The starting design is a 66-residue minibinder of three helices, modelled against FliS, a bacterial flagellar secretion chaperone.

Target sequence: MLNEQAPINAYLQSKVMSASPEELRLMLLDGSIRFAYQAKAGLENKDHEQIYLGFSQCRDIVLELLNTIKPEHAPEIAKRVSDLYNFMYGELVRCNSDRDLAGLEKIIKLLEYERETWAMLMEQQSKEKSSPTAQPNPYAAAPMSPQPLSIQA

Starting binder: SLKEEAIEILELAIEEADDDDEELLEELKKGLKEVEEADDDDDDDEFFIRVIFRALAYMLFQRSNK

Folding the sequences together gives this model.
Amino acid sequence: MLNEQAPINAYLQSKVMSASPEELRLMLLDGSIRFAYQAKAGLENKDHEQIYLGFSQCRDIVLELLNTIKPEHAPEIAKRVSDLYNFMYGELVRCNSDRDLAGLEKIIKLLEYERETWAMLMEQQSKEKSSPTAQPNPYAAAPMSPQPLSIQA
Amino acid sequence: SLKEEAIEILELAIEEADDDDEELLEELKKGLKEVEEADDDDDDDEFFIRVIFRALAYMLFQRSNK
Repeated sequence: MLNEQAPINAYLQSKVMSASPEELRLMLLDGSIRFAYQAKAGLENKDHEQIYLGFSQCRDIVLELLNTIKPEHAPEIAKRVSDLYNFMYGELVRCNSDRDLAGLEKIIKLLEYERETWAMLMEQQSKEKSSPTAQPNPYAAAPMSPQPLSIQA
Repeated sequence: SLKEEAIEILELAIEEADDDDEELLEELKKGLKEVEEADDDDDDDEFFIRVIFRALAYMLFQRSNK
């Protein structure tokens, strides 16, 4: 079976290619929160498959958030942020194993608070009237949007 | 302790804050005041971790833009 008939995958790939690094991070945070709430519903309903999938997918996104941290400009701060994401990952593993609903709710609060922080950072960047060409993009994506034809053979 | 770590990190973030970031700077200062007023025997680690996370995210964003 091929993956080529997944319209959602093609749509998401297009959005990711056009999203700023800040927008991508916010999308990841939203996804992690959504899967964490799915795990919560699984715990409340004693639905083992929903528990497994919710925790697993939330953990995968937390790892992706960790992998998007660029340490070049502030390696000591980046390490401390990474340690916090590792802490959340470990807590998601423990909460899954222990079926710890209260612990999961604490992780949801952390993710929601972090999402708000990034939203405020993006809003303040826009409020400073900074030009989009001011190069405030520490997670620089490849500038390949104008010619996607040359990528696929 | 998490309280001591939160105070240290918040103070550092406030010291490094750009004058143009008034709204976020006020949130950091509000967080520092709340941390200083919190009881150590309040077993709500999540509060201290949240404020640490915000301060670190801000500093990482600021240093990446400079």

The binder's third helix lies along a helical surface of the target, meeting nonpolar side chains such as I77, L84, L110 and L121. Its first helix reaches the target's R80, and its second rests against the target's M120 and L121. Every structure here, and every effect on binding, comes from a computer prediction rather than a measurement. Each mutant is made from the best design so far and compared with it.

What does I49V do, given that the binder's I49, on the third helix, touches the target's F87 and L110? Computed binding goes down, and I49 stays. Valine still meets L110 but no longer reaches F87. It is one carbon shorter than isoleucine, which probably leaves it too small to span both.

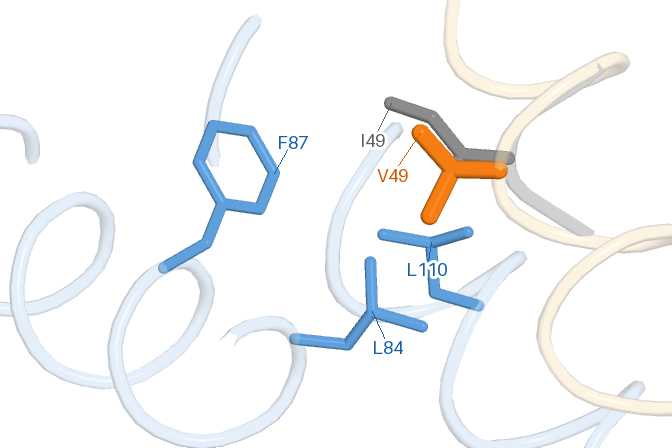
I49V beside the target's L84, F87 and L110, with the old side chain in gray, the new one in orange and target residues in blue. These views use one predicted model apiece and draw its polar contacts as dashes; the description keeps to bonds found in a majority of the models.

Near the end of the same helix, F61 lies against the target's E22, W118 and L121, so what follows from F61G? The modelled interface deteriorates sharply, and the mutation is dropped. The binder can no longer be placed with confidence. Glycine removes the whole side chain and tends to loosen helices, and either effect could contribute.

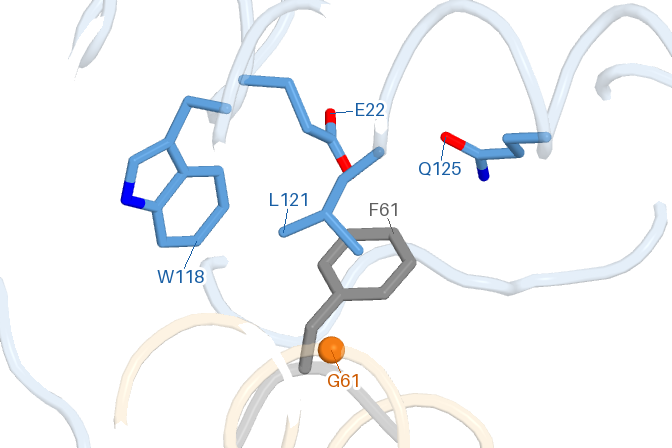
F61G, laid onto the earlier design's pose, with the target's E22, W118, L121 and Q125.

How does Y58I fare, replacing a third-helix tyrosine that touches the target's L121? Computed binding goes up, and this mutant becomes the best design so far. Isoleucine keeps the L121 contact, while the binder's L24 now reaches the target's Q124 and its R54 reaches the target's M120. The binder's D20 also moves away from the like-charged E128 of the target, and F61 leaves the target's E22. A smaller nonpolar side chain may let the surrounding surfaces settle together more comfortably.

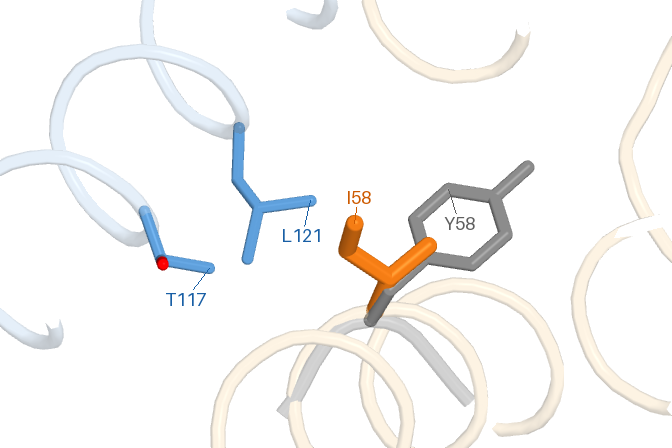
Y58I with the target's T117 and L121.

In the middle of the third helix, R54 hydrogen-bonds to the target's Y113 and T117 and lies against both and M120, so what happens with R54T? Computed binding falls steeply, and R54 is retained. No reliable arrangement of the complex emerges. Threonine is probably too short to supply arginine's combination of polar bonds and extended packing.

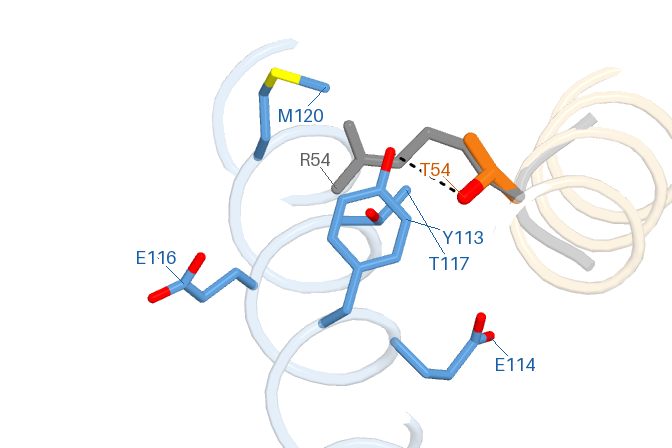
R54T with the target's Y113, E114, E116, T117 and M120.

One turn earlier, where R50 rests on the target's L110 and Y113, what is the effect of R50K? The modelled interface becomes much worse, so arginine stays. Lysine touches only Y113, and the binder's E46 and R54 lose their contacts with the target's L110 and M120, respectively, although some packing is gained farther along the helix. Positive charge alone appears insufficient here, and arginine's broad, flat tip may matter.

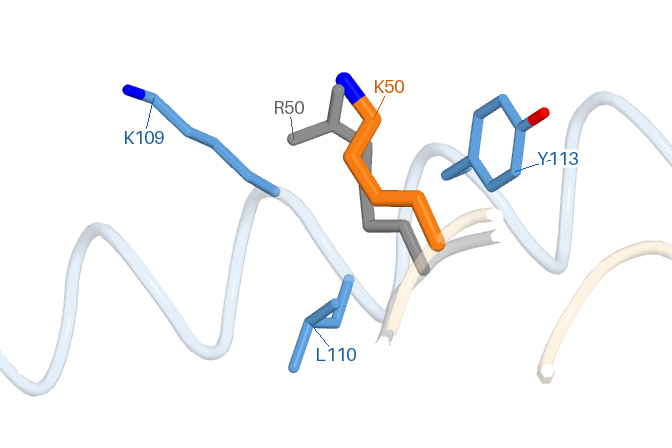
R50K with the target's K109, L110 and Y113.

What about E46R, near the start of the third helix, where glutamate lies against the target's K109 and L110? There is a large drop in computed binding, and the mutant is set aside. Its position on the target is uncertain. A likely cause is repulsion between the new positive charge and the target's nearby K106 and K109.

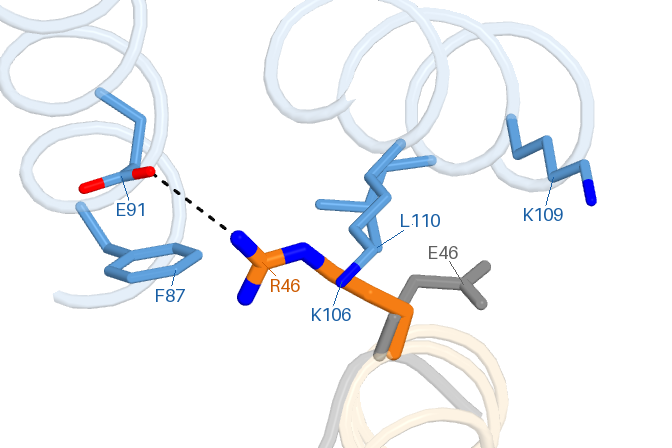
E46R with the target's F87, E91, K106, K109 and L110.

With the binder's F61 now touching the target's W118, L121, Q125 and P138, how does F61L turn out? Computed binding goes far down, and phenylalanine remains. The prediction finds no dependable placement for this mutant. Leucine is nonpolar and favors helices, so this result, together with that of glycine, suggests that the size or flat shape of the ring is what counts.

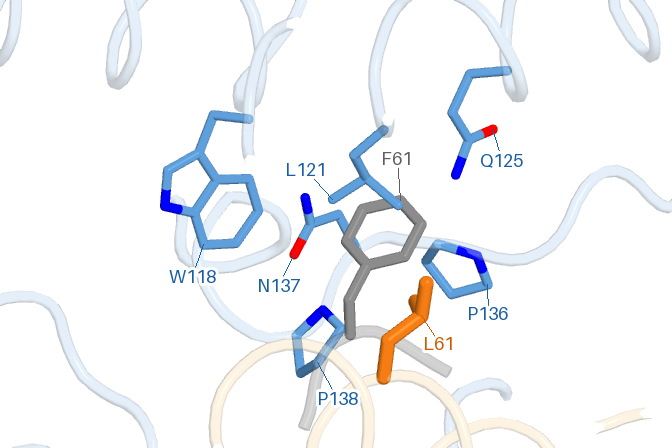
F61L with the target's W118, L121, Q125 and P138.

What does F53M do at the center of the third helix, where the ring meets the target's L84, Y85, M88 and E114? The modelled interface improves, and F53M joins Y58I in the best design so far. Methionine gives up Y85, keeps the other contacts and adds the target's L110. Its flexible, nonpolar chain may follow this mostly hydrophobic surface better than a rigid ring does.

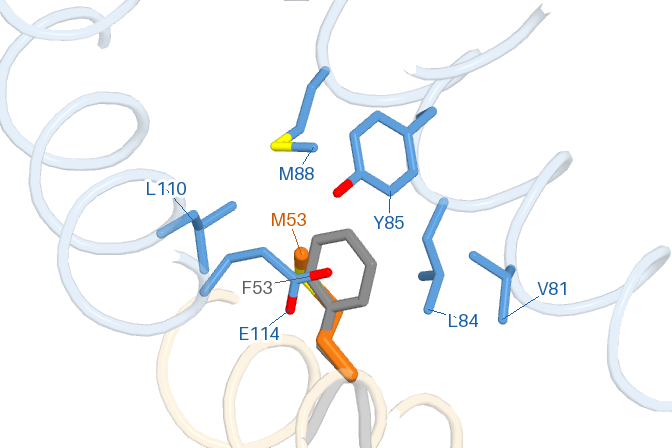
F53M with the target's L84, Y85, M88, L110 and E114.

A turn farther on, the binder's L56 sits against the target's I77, R80 and V81, so what comes of L56A? Computed binding drops a long way, and L56 is kept. The mutant has no well-defined position on the target. Since alanine suits a helix well, the loss of leucine's nonpolar bulk is the likelier explanation.

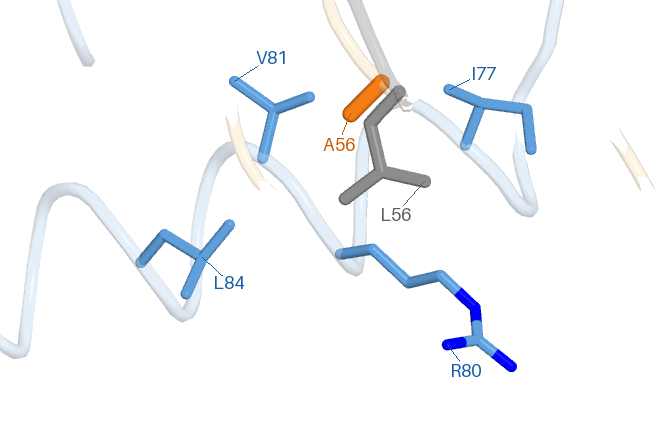
L56A with the target's I77, R80, V81 and L84.

What happens with R54H, now that the binder's arginine forms a salt bridge with the target's E116 alongside its contacts with Y113, T117 and M120? The modelled interface deteriorates greatly, and the mutation is discarded. Histidine retains only T117, to which it still hydrogen-bonds. The binder shifts, gaining contacts through its E16 and E46 but pulling its L24 off the target's L121 and Q124. A bond to T117 alone seems unable to hold the earlier arrangement.

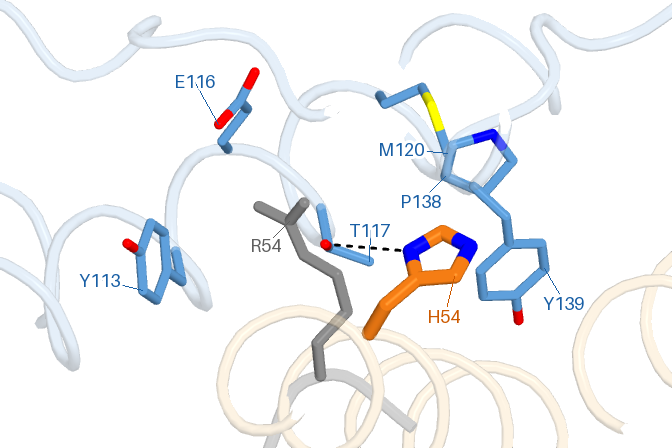
R54H with the target's Y113, E116, T117 and M120.

How does R50L fare, when the binder's R50 at this stage touches only the target's Y113? Computed binding goes down, and R50 stays. Leucine contacts the target's K109, L110 and Y113, and the binder's E46 gains a salt bridge to K109, but its R54 loses the hydrogen bond to Y113. The wider packing apparently does not replace what arginine provides, which may include support for that neighboring bond.

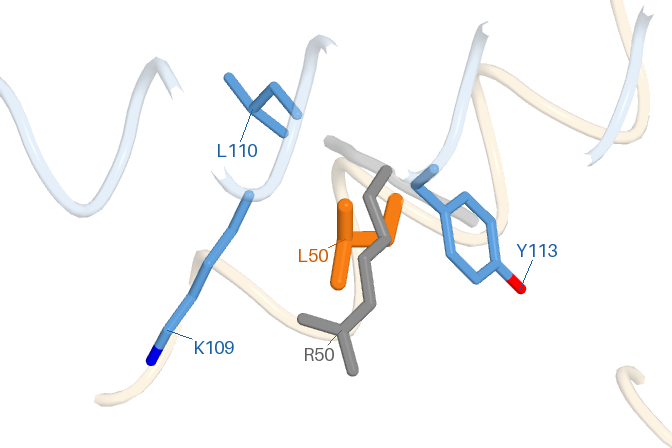
R50L with the target's K109, L110 and Y113.

What does R54Q bring, putting a neutral amide where the binder's arginine spans the target's Y113, E116, T117 and M120? A steep loss of computed binding follows, and the mutant is not kept. Glutamine only grazes T117. The binder moves, its E8 pairing with the target's R80 while its L24 leaves the target's L121 and Q124. Polarity without arginine's length and charge is probably not enough.

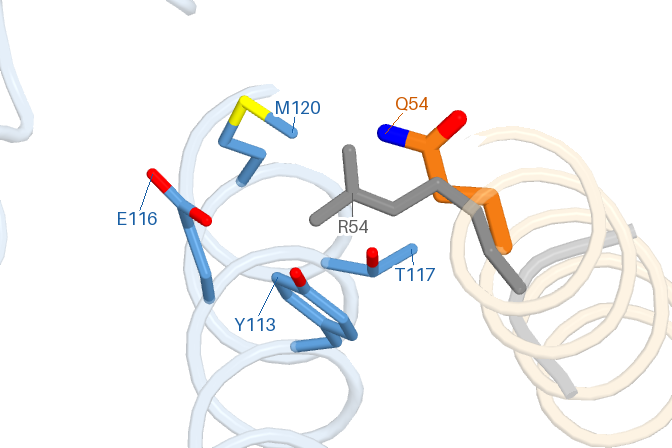
R54Q with the target's Y113, E116, T117 and M120.

On the binder's second helix, E27 leans on the target's M120, so what is the result of E27M? The modelled interface is far poorer, and E27 remains. Methionine also touches M120, while elsewhere the binder's N65 gains a hydrogen bond to the target's Q125 and its I49 loses the target's F87. Pairing two methionines looks chemically reasonable, and these contacts do not readily explain so large a decline.

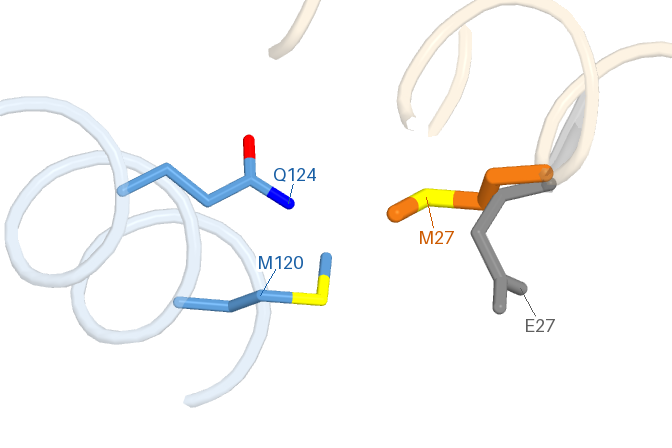
E27M with the target's M120 and Q124, the old binder laid onto the new pose.

What follows from E46V, where the binder's glutamate now lies along the target's K106, K109 and L110? Computed binding is essentially unchanged, and the best design so far keeps E46. Valine touches the same residues. Read beside E46R, this suggests that the negative charge is dispensable, whereas a long, positive side chain is poorly tolerated near the lysines.

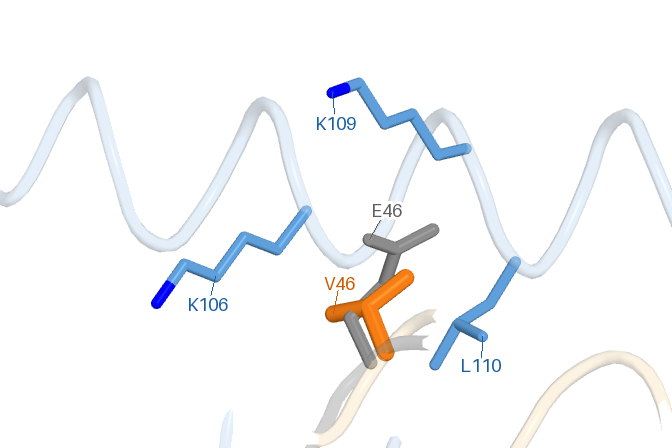
E46V with the target's K106, K109 and L110.

How does the binder respond to I49P, at the position that bridges the target's F87 and L110? Its computed binding falls heavily, so isoleucine is retained. Proline makes only glancing contact with L110, and a new salt bridge from the binder's E46 to the target's K109 does not compensate. Like valine, proline misses F87, and it probably also disturbs the helix because it lacks a backbone hydrogen-bond donor.

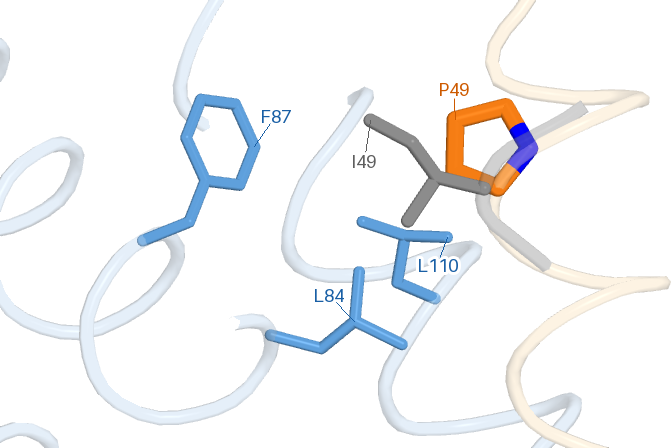
I49P with the target's L84, F87 and L110.

And R54N, which gives the binder a short amide in place of the arginine contacting the target's Y113, E116, T117 and M120? The modelled interface deteriorates severely, and R54 stays. Asparagine scarcely reaches T117. The binder shifts so that its first helix gains contacts with the target's I77 and R80, while its L24 loses the target's L121 and Q124. As with threonine, histidine and glutamine, the missing reach and charge are the likely cause.

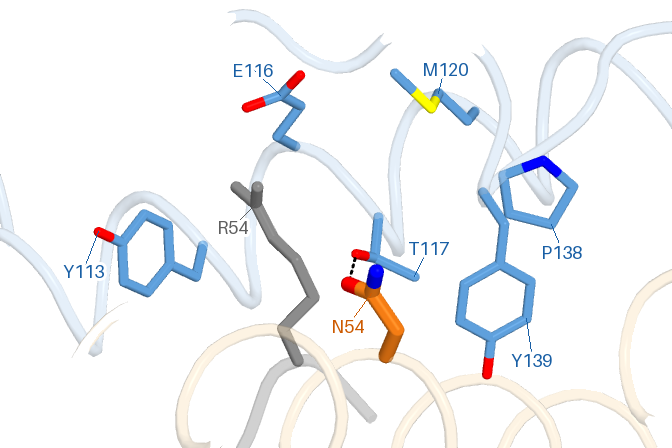
R54N with the target's Y113, E116, T117 and M120.

What does R50H do where the binder's arginine rests on the target's Y113? Computed binding goes down sharply, and the mutation is dropped. Histidine still touches Y113, and the binder's I58 gains the target's M120, so the contacts offer no clear explanation. With lysine and leucine also falling short, the position may depend on arginine's particular combination of length, shape and charge.

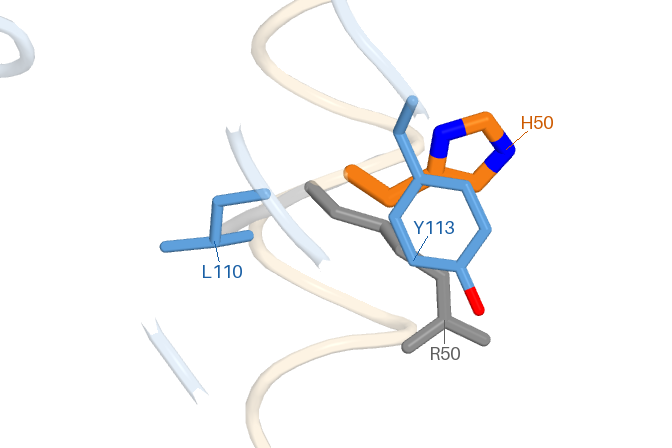
R50H with the target's L110 and Y113.

Toward the end of the third helix, M59 touches the target's I77, so what happens with M59R? The modelled interface improves, and the mutation is carried forward. Arginine keeps the I77 contact, presumably through the nonpolar stretch of its side chain. Its charge might suit the target's nearby E76, but no salt bridge appears, so the reason remains uncertain.

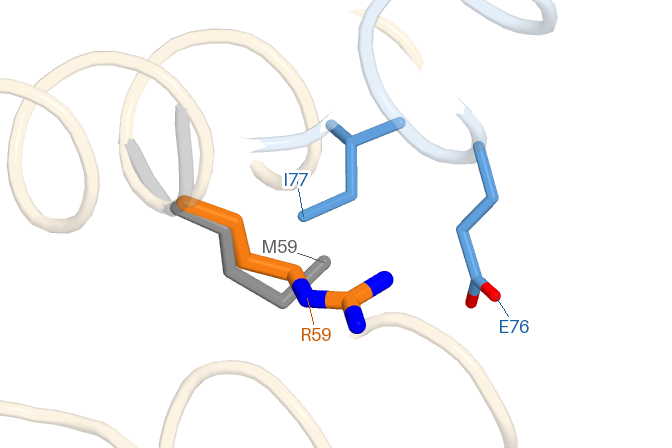
M59R with the target's E76 and I77.

The best design overall combines F53M, Y58I and M59R. Its computed binding is far above that of the starting design, and its interface is predicted with confidence.

Final binder: SLKEEAIEILELAIEEADDDDEELLEELKKGLKEVEEADDDDDDDEFFIRVIMRALAIRLFQRSNK

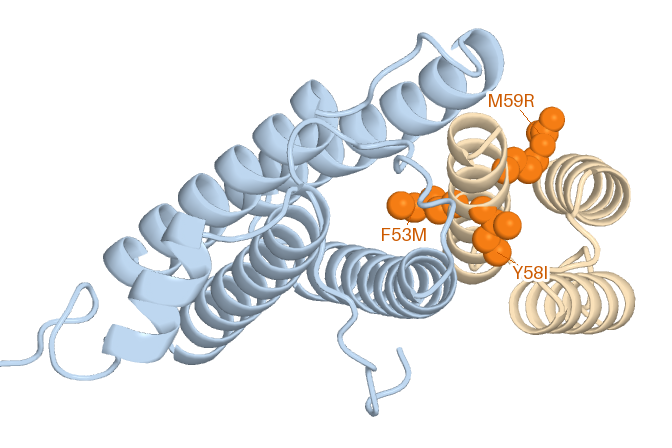
The whole final complex, with the target in pale blue, the binder in pale orange and the side chains of M53, I58 and R59 as orange spheres.

Against this face of FliS, the predictions favor a helix that combines well-fitted nonpolar side chains with specific arginines. On the binder, position 49 favors isoleucine, long enough to reach the target's F87 and L110. Position 56 favors leucine's bulk against the target's I77, R80 and V81, and position 61 an aromatic ring near the target's L121. Rings are not preferred everywhere, since flexible methionine does better at 53 and compact isoleucine at 58.

The binder's R54 appears to anchor the helix across the target's Y113, T117 and M120, with its R50 also resting on Y113, and no replacement tried matches either. Arginine is also favored over methionine at 59. On the second helix, glutamate is preferred to methionine at 27, while position 46 on the third accepts glutamate or valine. The changes to avoid, as far as predicted binding goes, are arginine at 46 beside the target's lysines, smaller side chains at 49, 56 or 61, glycine or proline at the helix positions where they were tried, and the loss of either R50 or R54.